Engineer: A tryptophan sits in a loop of our target, the hemin import ATP-binding protein HmuV, at a site lined with leucines, prolines and arginines.

The target sequence is: MTLLSVDSLSVRLRTRPVLSDVSFSVGPRECVGLIGPNGAGKTTLLRAILGLVPHSGHSSLAALPPRDRGRAAAWMPQARDIAWPVSVETLVALGRTPHLSGLQGISAADRAHVDAALDTMGLDALRHRTATRLSGGEQAMVLIARALAQDTPLLMADEPIAGLDPANQISTMEVFAGLAKEGRAVIVSIHDLGLAARHCTRLILLGDGGIAADGPPDAVLTPDNLARIFHVSAHYAHTPQGPVFQPLEVTR

The starting design, a 68-residue helical minibinder, is: SKEKRFVDRLFEAFIRVIQKSGLMELDGEFDKIFAKAVKKFRAAGGNYEDEIVAEAEKAMEKLAKKYQ

The predicted pose of the binder on its target:
């Protein structure tokens, strides 16, 4: 079963090519790390897949009517400022909007999804707090919970762990990996190659305007790929506690 | 409170727009409209609720159409 198919997708911003001839598919139980240097087109790719950026080629999500798209995929953009002076639970309940019909209120099933999302992100104690009064890290957890409450086969996130402290980075990646283990799919753009190696089932490396590599972390985080695309050498080893990755030196 | 009722009305307007368009939050653009409306309401001392909500809903509808 395919949850996302991308075929010959290309994007230009004004006259500048950003992505050319990008093709891949994502199925259930995949936690896909989208990696690459700044400016490689990670954000542009995710937005094009969702139909938010003009593109040529095909995205199975962009081809869906907007209502169906909201039931197929949850989207977490990079911007994480909460402007909604509502309770945490009300903000998370916004994730249920694709499932509502007309002006009907939130059903018992909708409330169960909200409750489960709050529990998964450890937000129960904060559920009545005004969301705008939370710390930046807490607000990030609330926005993840909103995406979880949408209860879609696919979750897509643009740098969701950037700027979080190490504990929140790890727990967030564990939530995403857990979604994949439960049968869903995740695509997450990520700069931390170590966390990507530890938690993702698959990495897609963007470089030179397209996909430079696509496969398990070991097949993607090779010395050649690191040197060619990231211009670094690294220590990458498997330990009893899992893979360890450390960038070492700039190469040219 | 008066502000809570105002925020509830903005929330309802957002729900109407999302249900029509099928769009979820897009790069914080709906957040900006929401924040602007709350700032206007507070600056007006809690007056002009109807006008501010209508302006915000219209802005949300315009944004939603841009992405259809």
């Amino acid at each position: 079963m395919t949850l996302l198919s991308v075929d010959s997708l290309s994007v230009r911003l004004r006259t500048r090519p950003v992505l050319s001839d990008v093709s891949f598919s994502v199925g259930p139980r995949e936690c896909v790390g989208l990696i690459g240097p700044n400016g490689a087109g990670k954000t542009t790719l995710l937005r094009a897949i969702l139909g938010l950026v003009p593109h040529s080629g095909h995205s199975s999500l962009a081809a869906l009517p907007p209502r169906d798209r909201g039931r197929a995929a949850a989207w977490m953009p990079q911007a994480r400022d909460i402007a909604w002076p509502v309770s945490v639970e009300t903000l998370v309940a916004l994730g249920r909007t694709p499932h509502l019909s007309g002006l009907q209120g939130i059903s018992a099933a909708d409330r169960a999804h909200v409750d489960a999302a709050l529990d998964t992100m450890g937000l129960d104690a904060l559920r009545h707090r005004t969301a705008t009064r939370l710390s930046g890290g807490e607000q990030a957890m609330v926005l993840i919970a909103r995406a979880l409450a949408q209860d879609t086969p696919l979750l897509m996130a643009d740098e969701p762990i950037a700027g979080l402290d190490p504990a929140n980075q790890i727990s967030t990646m564990e939530v995403f990996a857990g979604l994949a283990k439960e049968g869903r799919a995740v695509i997450v753009s990520i700069h931390d190659l170590g966390l990507a190696a530890r938690h993702c089932t698959r990495l897609i490396l963007l470089g030179d305007g397209g996909i430079a590599a696509d496969g398990p972390p070991d097949a993607v985080l090779t010395p050649d790929n690191l040197a060619r695309i990231f211009h670094v050498s690294a220590h990458y080893a498997h330990t009893p506690q899992g893979p360890v990755f450390q960038p070492l030196e700039v190469t040219r | 409170s008066k502000e809570k009722r105002f925020v509830d009305r903005l929330f309802e307007a957002f729900i109407r727009v999302i249900q029509k368009s099928g769009l979820m939050e897009l790069d914080g653009e709906f957040d900006k409209i929401f924040a602007k409306a709350v700032k206007k309401f507070r600056a007006a001392g809690g007056n002009y609720e109807d006008e501010i909500v209508a302006e915000a809903e219209k802005a949300m509808e315009k944004l939603a159409k841009k992405y259809q």

Analyst: All the structures and binding effects here come from computation, not measurement.

Engineer: Should E25Y, in the loop after the binder's first helix, be avoided?

Analyst: Not necessarily; it's predicted to be neutral. The glutamate only grazes target W75 and R146, and tyrosine rests against R146 with no evident benefit. The starting design remains the running best.

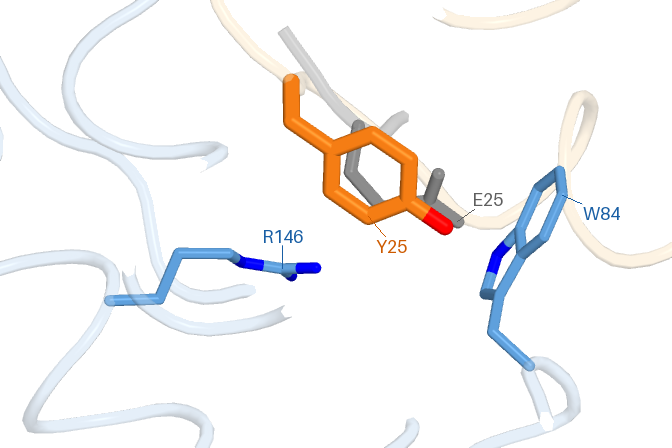
E25Y is shown with target W84 and R146, with the old side chain gray, the new one orange and target residues blue. In every panel, a dashed line is a polar contact in that particular model; a bond that most other predictions lack is treated as absent in the text.

Engineer: Tell me whether D27L, in helix 2, leaves binding better or worse.

Analyst: Far better, by prediction. The aspartate forms a salt bridge with target R47, whereas leucine lies against target R146, whose long carbon stem can suit a nonpolar neighbor. Binder M24 also gains target Q150, and binder E25 gains target L52, so the benefit may partly reflect a better-seated loop. D27L is carried forward.

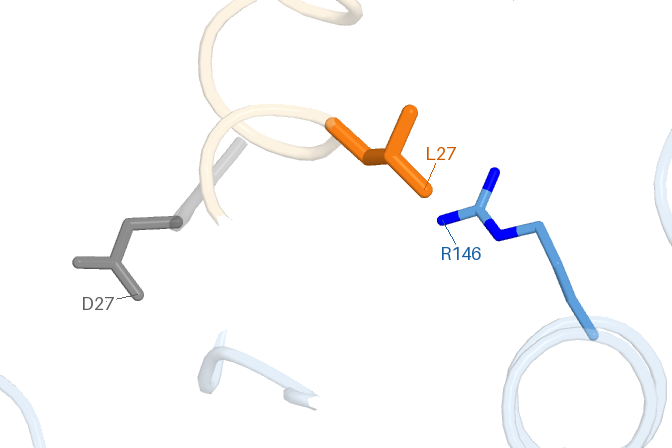
D27L is shown with target R146, with the old binder laid onto the new pose.

Engineer: Will the target be bound less tightly after F14M, in helix 1?

Analyst: No, about equally tightly in the model. Methionine meets the same target residues as phenylalanine, W84 and L94, while binder I15 loses target L94 and binder M24 loses target T97. The running best is unchanged.

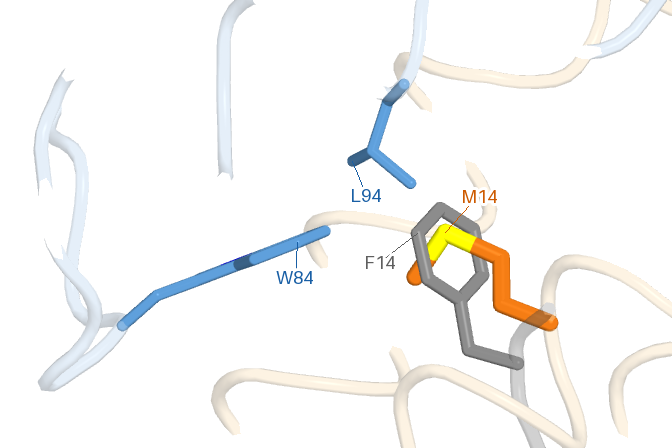
F14M is shown with target W84 and L94.

Engineer: Does L10Y, also in helix 1, enhance binding?

Analyst: No, predicted binding is essentially unaltered. The leucine has no consistent partner, and tyrosine reaches target W84, but binder I15 slips off target L94. The gain and loss may cancel, and L10 stays.

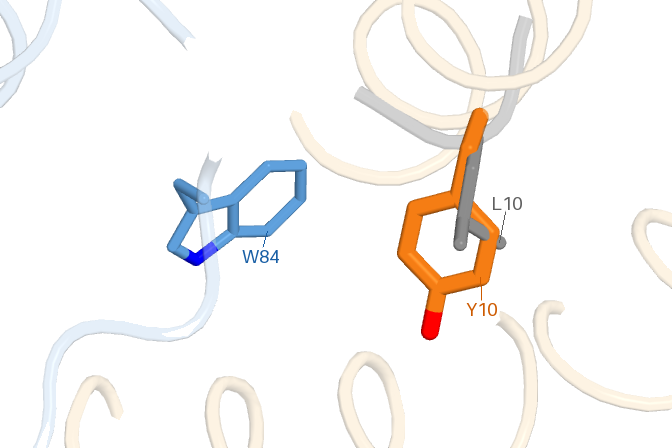
L10Y is shown with target W84.

Engineer: Assess whether the loop replacement E25W damages binding.

Analyst: It does; computed binding suffers badly. With L27 in place, binder E25 nestles against target L50, L52, R69 and W75 and forms a salt bridge with R69. Tryptophan keeps L52 and R69 and adds target P66 and G70, but gives up L50, W75 and the charge pairing. The large, uncharged ring probably fits this niche poorly, and E25 stays.

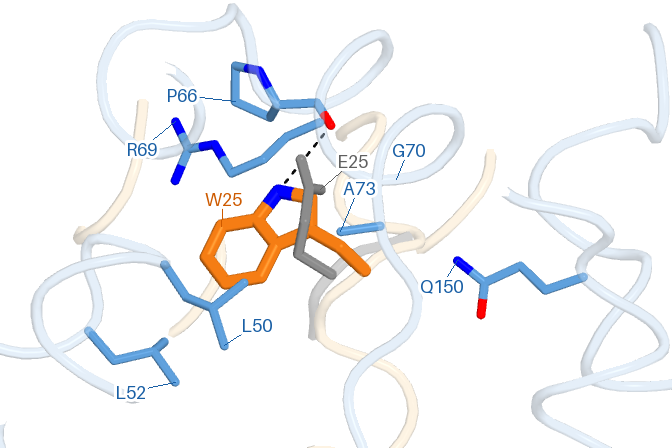
E25W is shown with target L50, L52, P66, R69 and G70, with the old binder laid onto the new pose.

Engineer: What happens to binding in the E25F variant?

Analyst: It's predicted to go down. Phenylalanine keeps the glutamate's neighbors and adds target G70 and A73, yet cannot form the salt bridge with target R69. Broader contact apparently doesn't repay the missing charge, so the replacement is dropped.

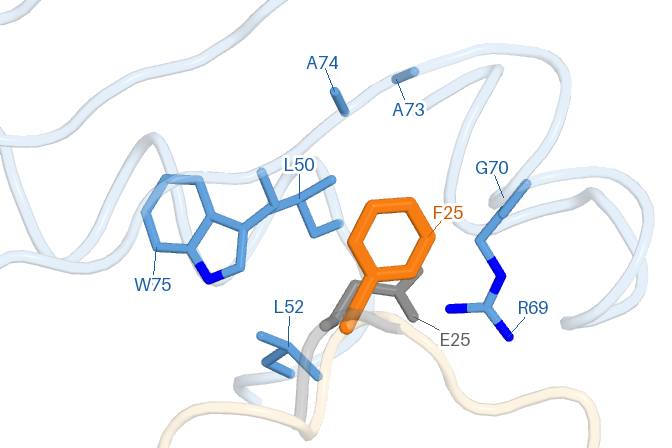
E25F is shown with target L50, L52, R69, G70, A73 and W75.

Engineer: Should E25D be avoided?

Analyst: Yes, modelled binding drops sharply. Aspartate still pairs with target R69 and touches L52, but no longer reaches target L50 or W75, and binder M24 loses target Q150. Charge alone seems insufficient: glutamate's extra methylene may let it pair and pack at once. E25 is retained.

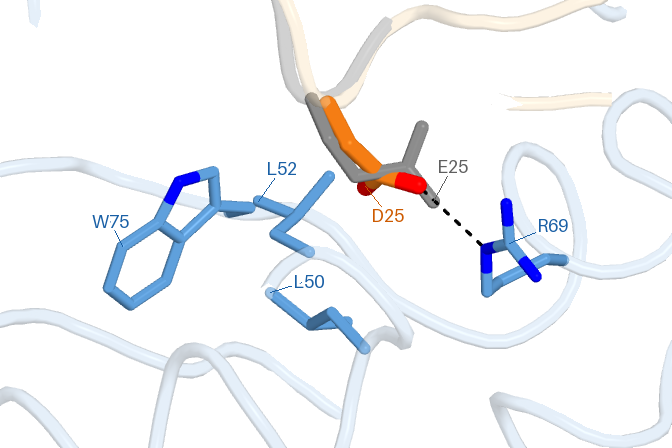
E25D is shown with target L50, L52, R69 and W75.

Engineer: Tell me whether F34A, in helix 2, binds better or worse than the running best.

Analyst: Better, the prediction says. Phenylalanine covers target A83, W84 and P85, while alanine touches only W84. However, binder V7 and L10 now reach W84 too, and binder M24 trades target T97 for G70. Removing the ring may let helix 1 settle against the tryptophan. F34A joins D27L in the running best.

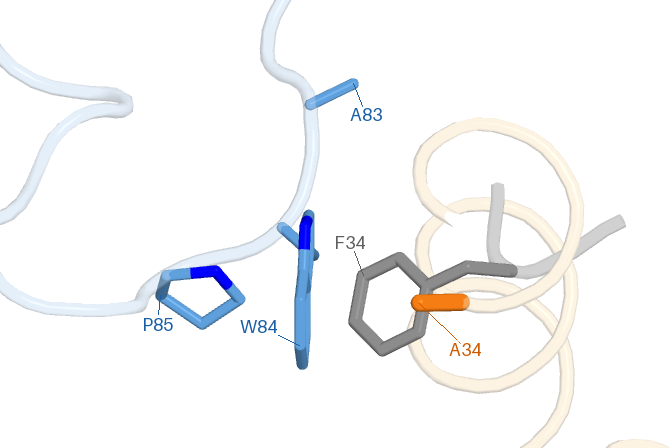
F34A is shown with target A83, W84 and P85.

Engineer: Will the target be bound less tightly after L27W?

Analyst: Yes, less tightly in the model. Like leucine, tryptophan lies against target R146, and it adds target A147 and a hydrogen bond to the backbone of target W75. But binder V7 loses target W84, and binder M24 loses target G70 and Q150, suggesting that the bulk disturbs the fit elsewhere. L27 stays.

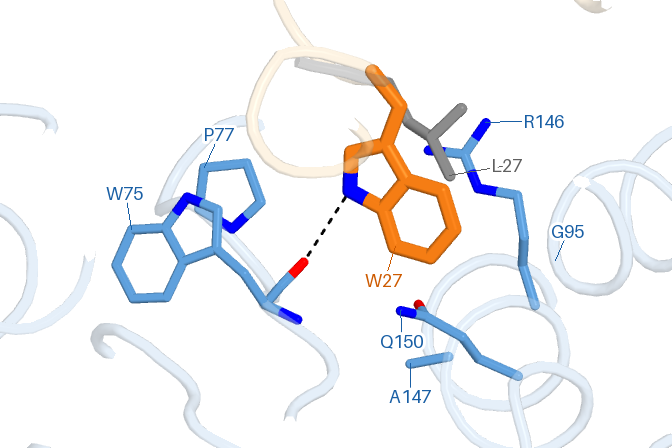
L27W is shown with target W75, R146, A147 and Q150.

Engineer: Does D31L, a turn further along helix 2, enhance binding?

Analyst: No, it reduces predicted binding. The aspartate makes a hydrogen bond to target W84 and a salt bridge with target R146, whereas leucine merely leans on W84. Binder I15 also loses target L94, and binder M24 loses target G70 and G95. This spot seems to need a polar partner for the tryptophan and arginine, and D31 is kept.

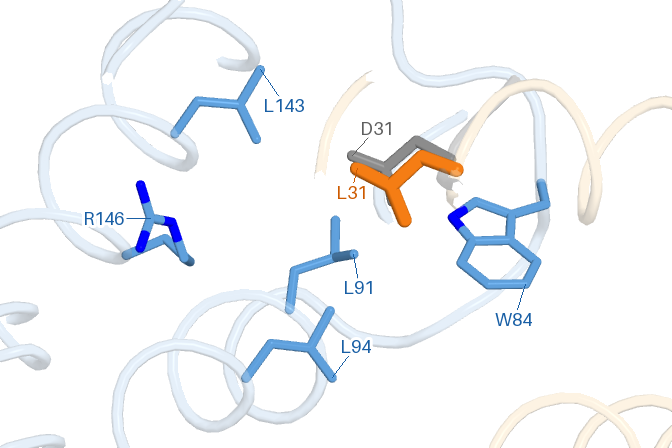
D31L is shown with target W84, L91, L94, L143 and R146.

Engineer: Assess whether L27E damages binding.

Analyst: It does; binding is expected to suffer. Glutamate keeps leucine's contact with target R146 and adds a salt bridge to it, but binder M24 parts from target G70 and Q150. Since binder D31 already pairs with that arginine, another acid may not repay the cost of shedding its water. Leucine remains.

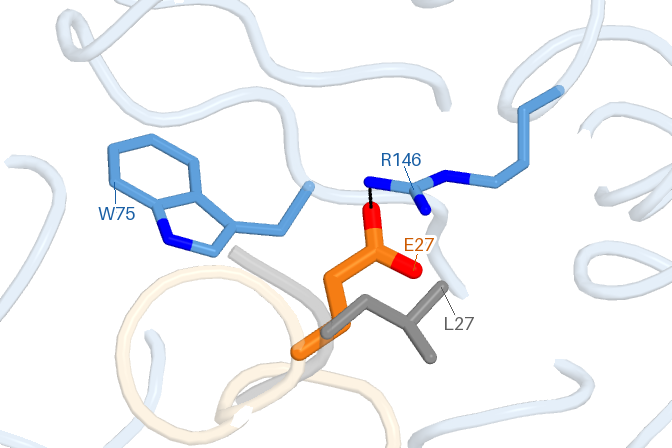
L27E is shown with target W75 and R146.

Engineer: What happens to binding with M24L, in the binder's loop?

Analyst: It's predicted to fall a long way. Methionine touches target G70, G95, P98 and Q150, while leucine keeps P98 and Q150 and exchanges the glycines for target T97. Binder V7 and I15 also lose target W84 and L94, respectively. A slender, flexible chain probably reaches where a branched one cannot, so M24 stays.

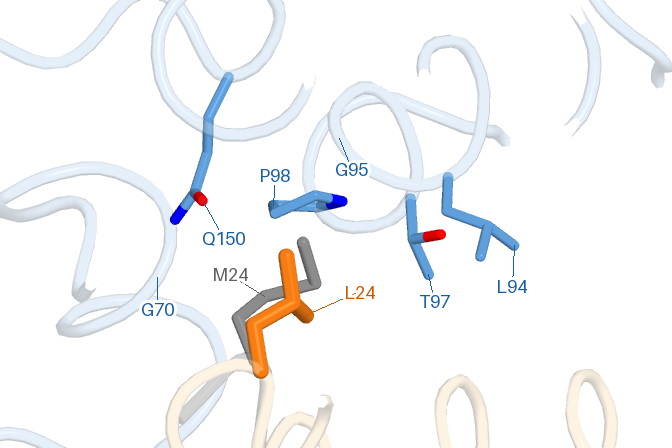
M24L is shown with target G70, G95, T97, P98 and Q150.

Engineer: Should E25L be avoided?

Analyst: Yes, computed binding drops. Leucine preserves the contacts with target L50, L52, R69 and W75, and binder M24 gains target T97, but the salt bridge is gone. That again suggests the charge matters, and the running best keeps E25.

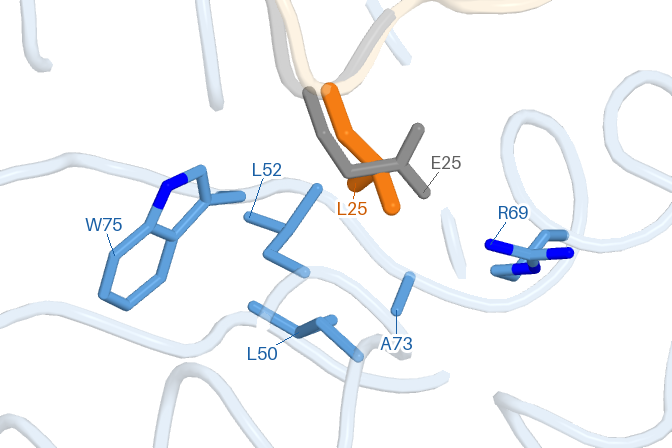
E25L is shown with target L50, L52, R69, A73 and W75.

Engineer: Tell me whether F14M leaves binding better or worse on the present running best.

Analyst: Better, by prediction. Either side chain touches target W84 and L94. Elsewhere, binder V7 gains target V86 and binder L27 gains target L94, while binder F11, I15 and M24 lose target W84, L94 and G70, respectively. These mixed shifts don't clearly explain the gain. The same replacement looks neutral without F34A, so methionine's flexibility may pay off only once the packing around W84 has changed. F14M is carried forward.

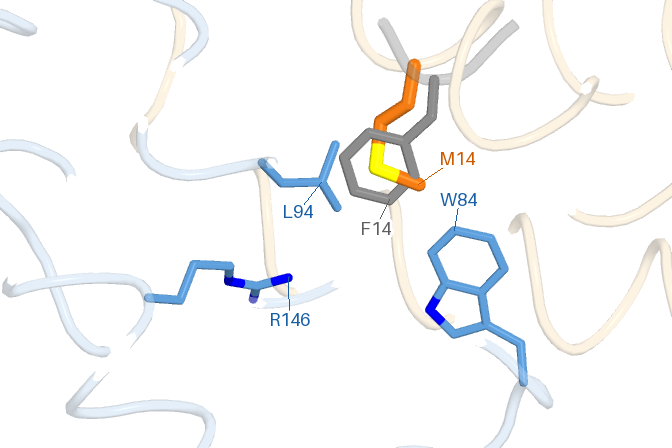
F14M is shown with target W84, L94 and R146.

Engineer: Will the target be bound less tightly after I18L, in helix 1?

Analyst: No, about equally tightly in the model. Both isomers rest on target T97, which seems to accept either shape. Binder I15 regains target L94 and binder M24 regains T97 without a clear benefit, so I18 stays.

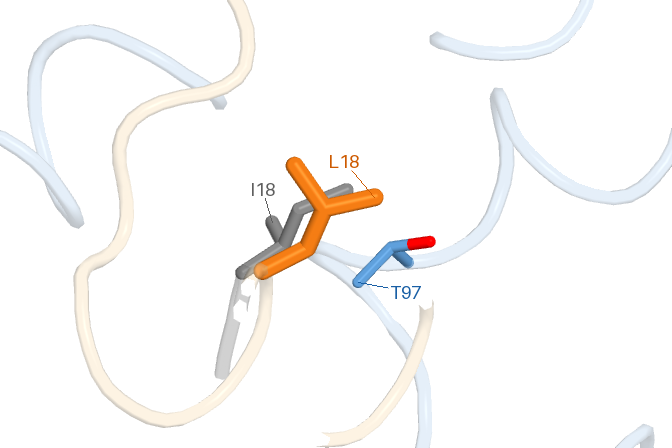
I18L is shown with target T97.

Engineer: Does G28Q, in helix 2, enhance binding?

Analyst: No, predicted binding is about the same. Glycine only brushes target R146, while glutamine meets target P77 and hydrogen-bonds to the backbone of target A79. Binder M24 also recovers target G70. The cost of fixing a flexible polar side chain in place may offset these additions, and G28 remains.

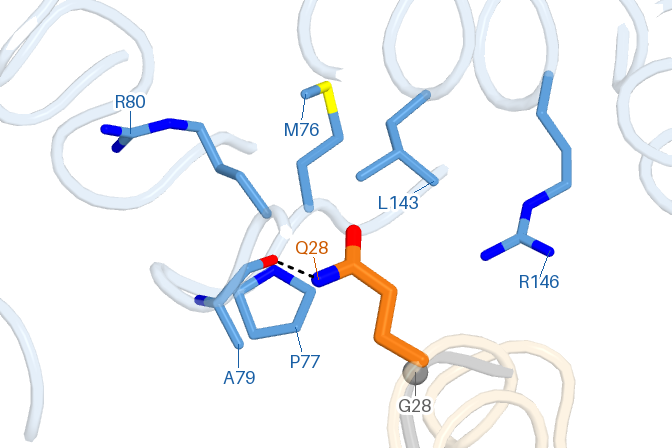
G28Q is shown with target M76, P77, A79, R80, L143 and R146.

Engineer: Which design ranks best overall?

Analyst: D27L+F34A+F14M, which is predicted to bind far better than the start and has a confidently modelled interface.

Its sequence is: SKEKRFVDRLFEAMIRVIQKSGLMELLGEFDKIAAKAVKKFRAAGGNYEDEIVAEAEKAMEKLAKKYQ

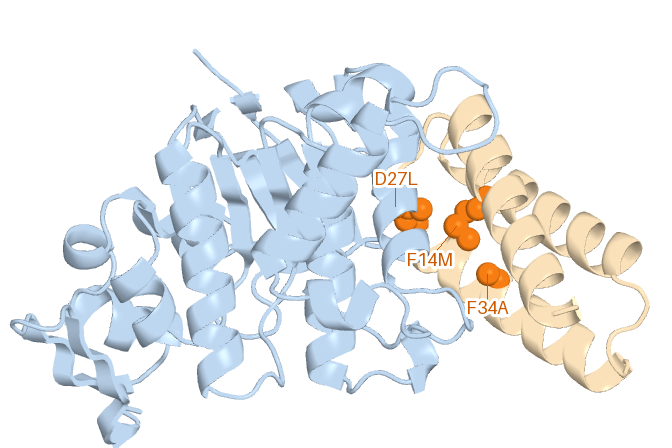
The whole final complex is shown with the target pale blue, the binder pale orange and the side chains that differ from the start as orange spheres.

Engineer: What does this target want from a binder?

Analyst: The predictions favor a nonpolar face on helix 1, with binder V7, L10, F11 and M14 covering the patch around target W84 and L94, and isoleucine or leucine at binder position 18 against target T97. On helix 2, they favor leucine at 27 against target R146 and L94, aspartate at 31 to link target W84 and R146, and a small alanine at 34. With that alanine present, methionine ranks above phenylalanine at 14. In the binder's loop, they favor unbranched methionine at 24 and glutamate at 25, which offers both the charge for target R69 and the length to reach target L50 and W75.

In that setting, the predictions argue against acids or tryptophan at binder position 27, leucine at 24 or 31, phenylalanine at 34, and a shorter or nonpolar side chain at 25. Extra contacts alone are a poor guide: the favored side chains suit their target partners while letting the rest of the binder sit well.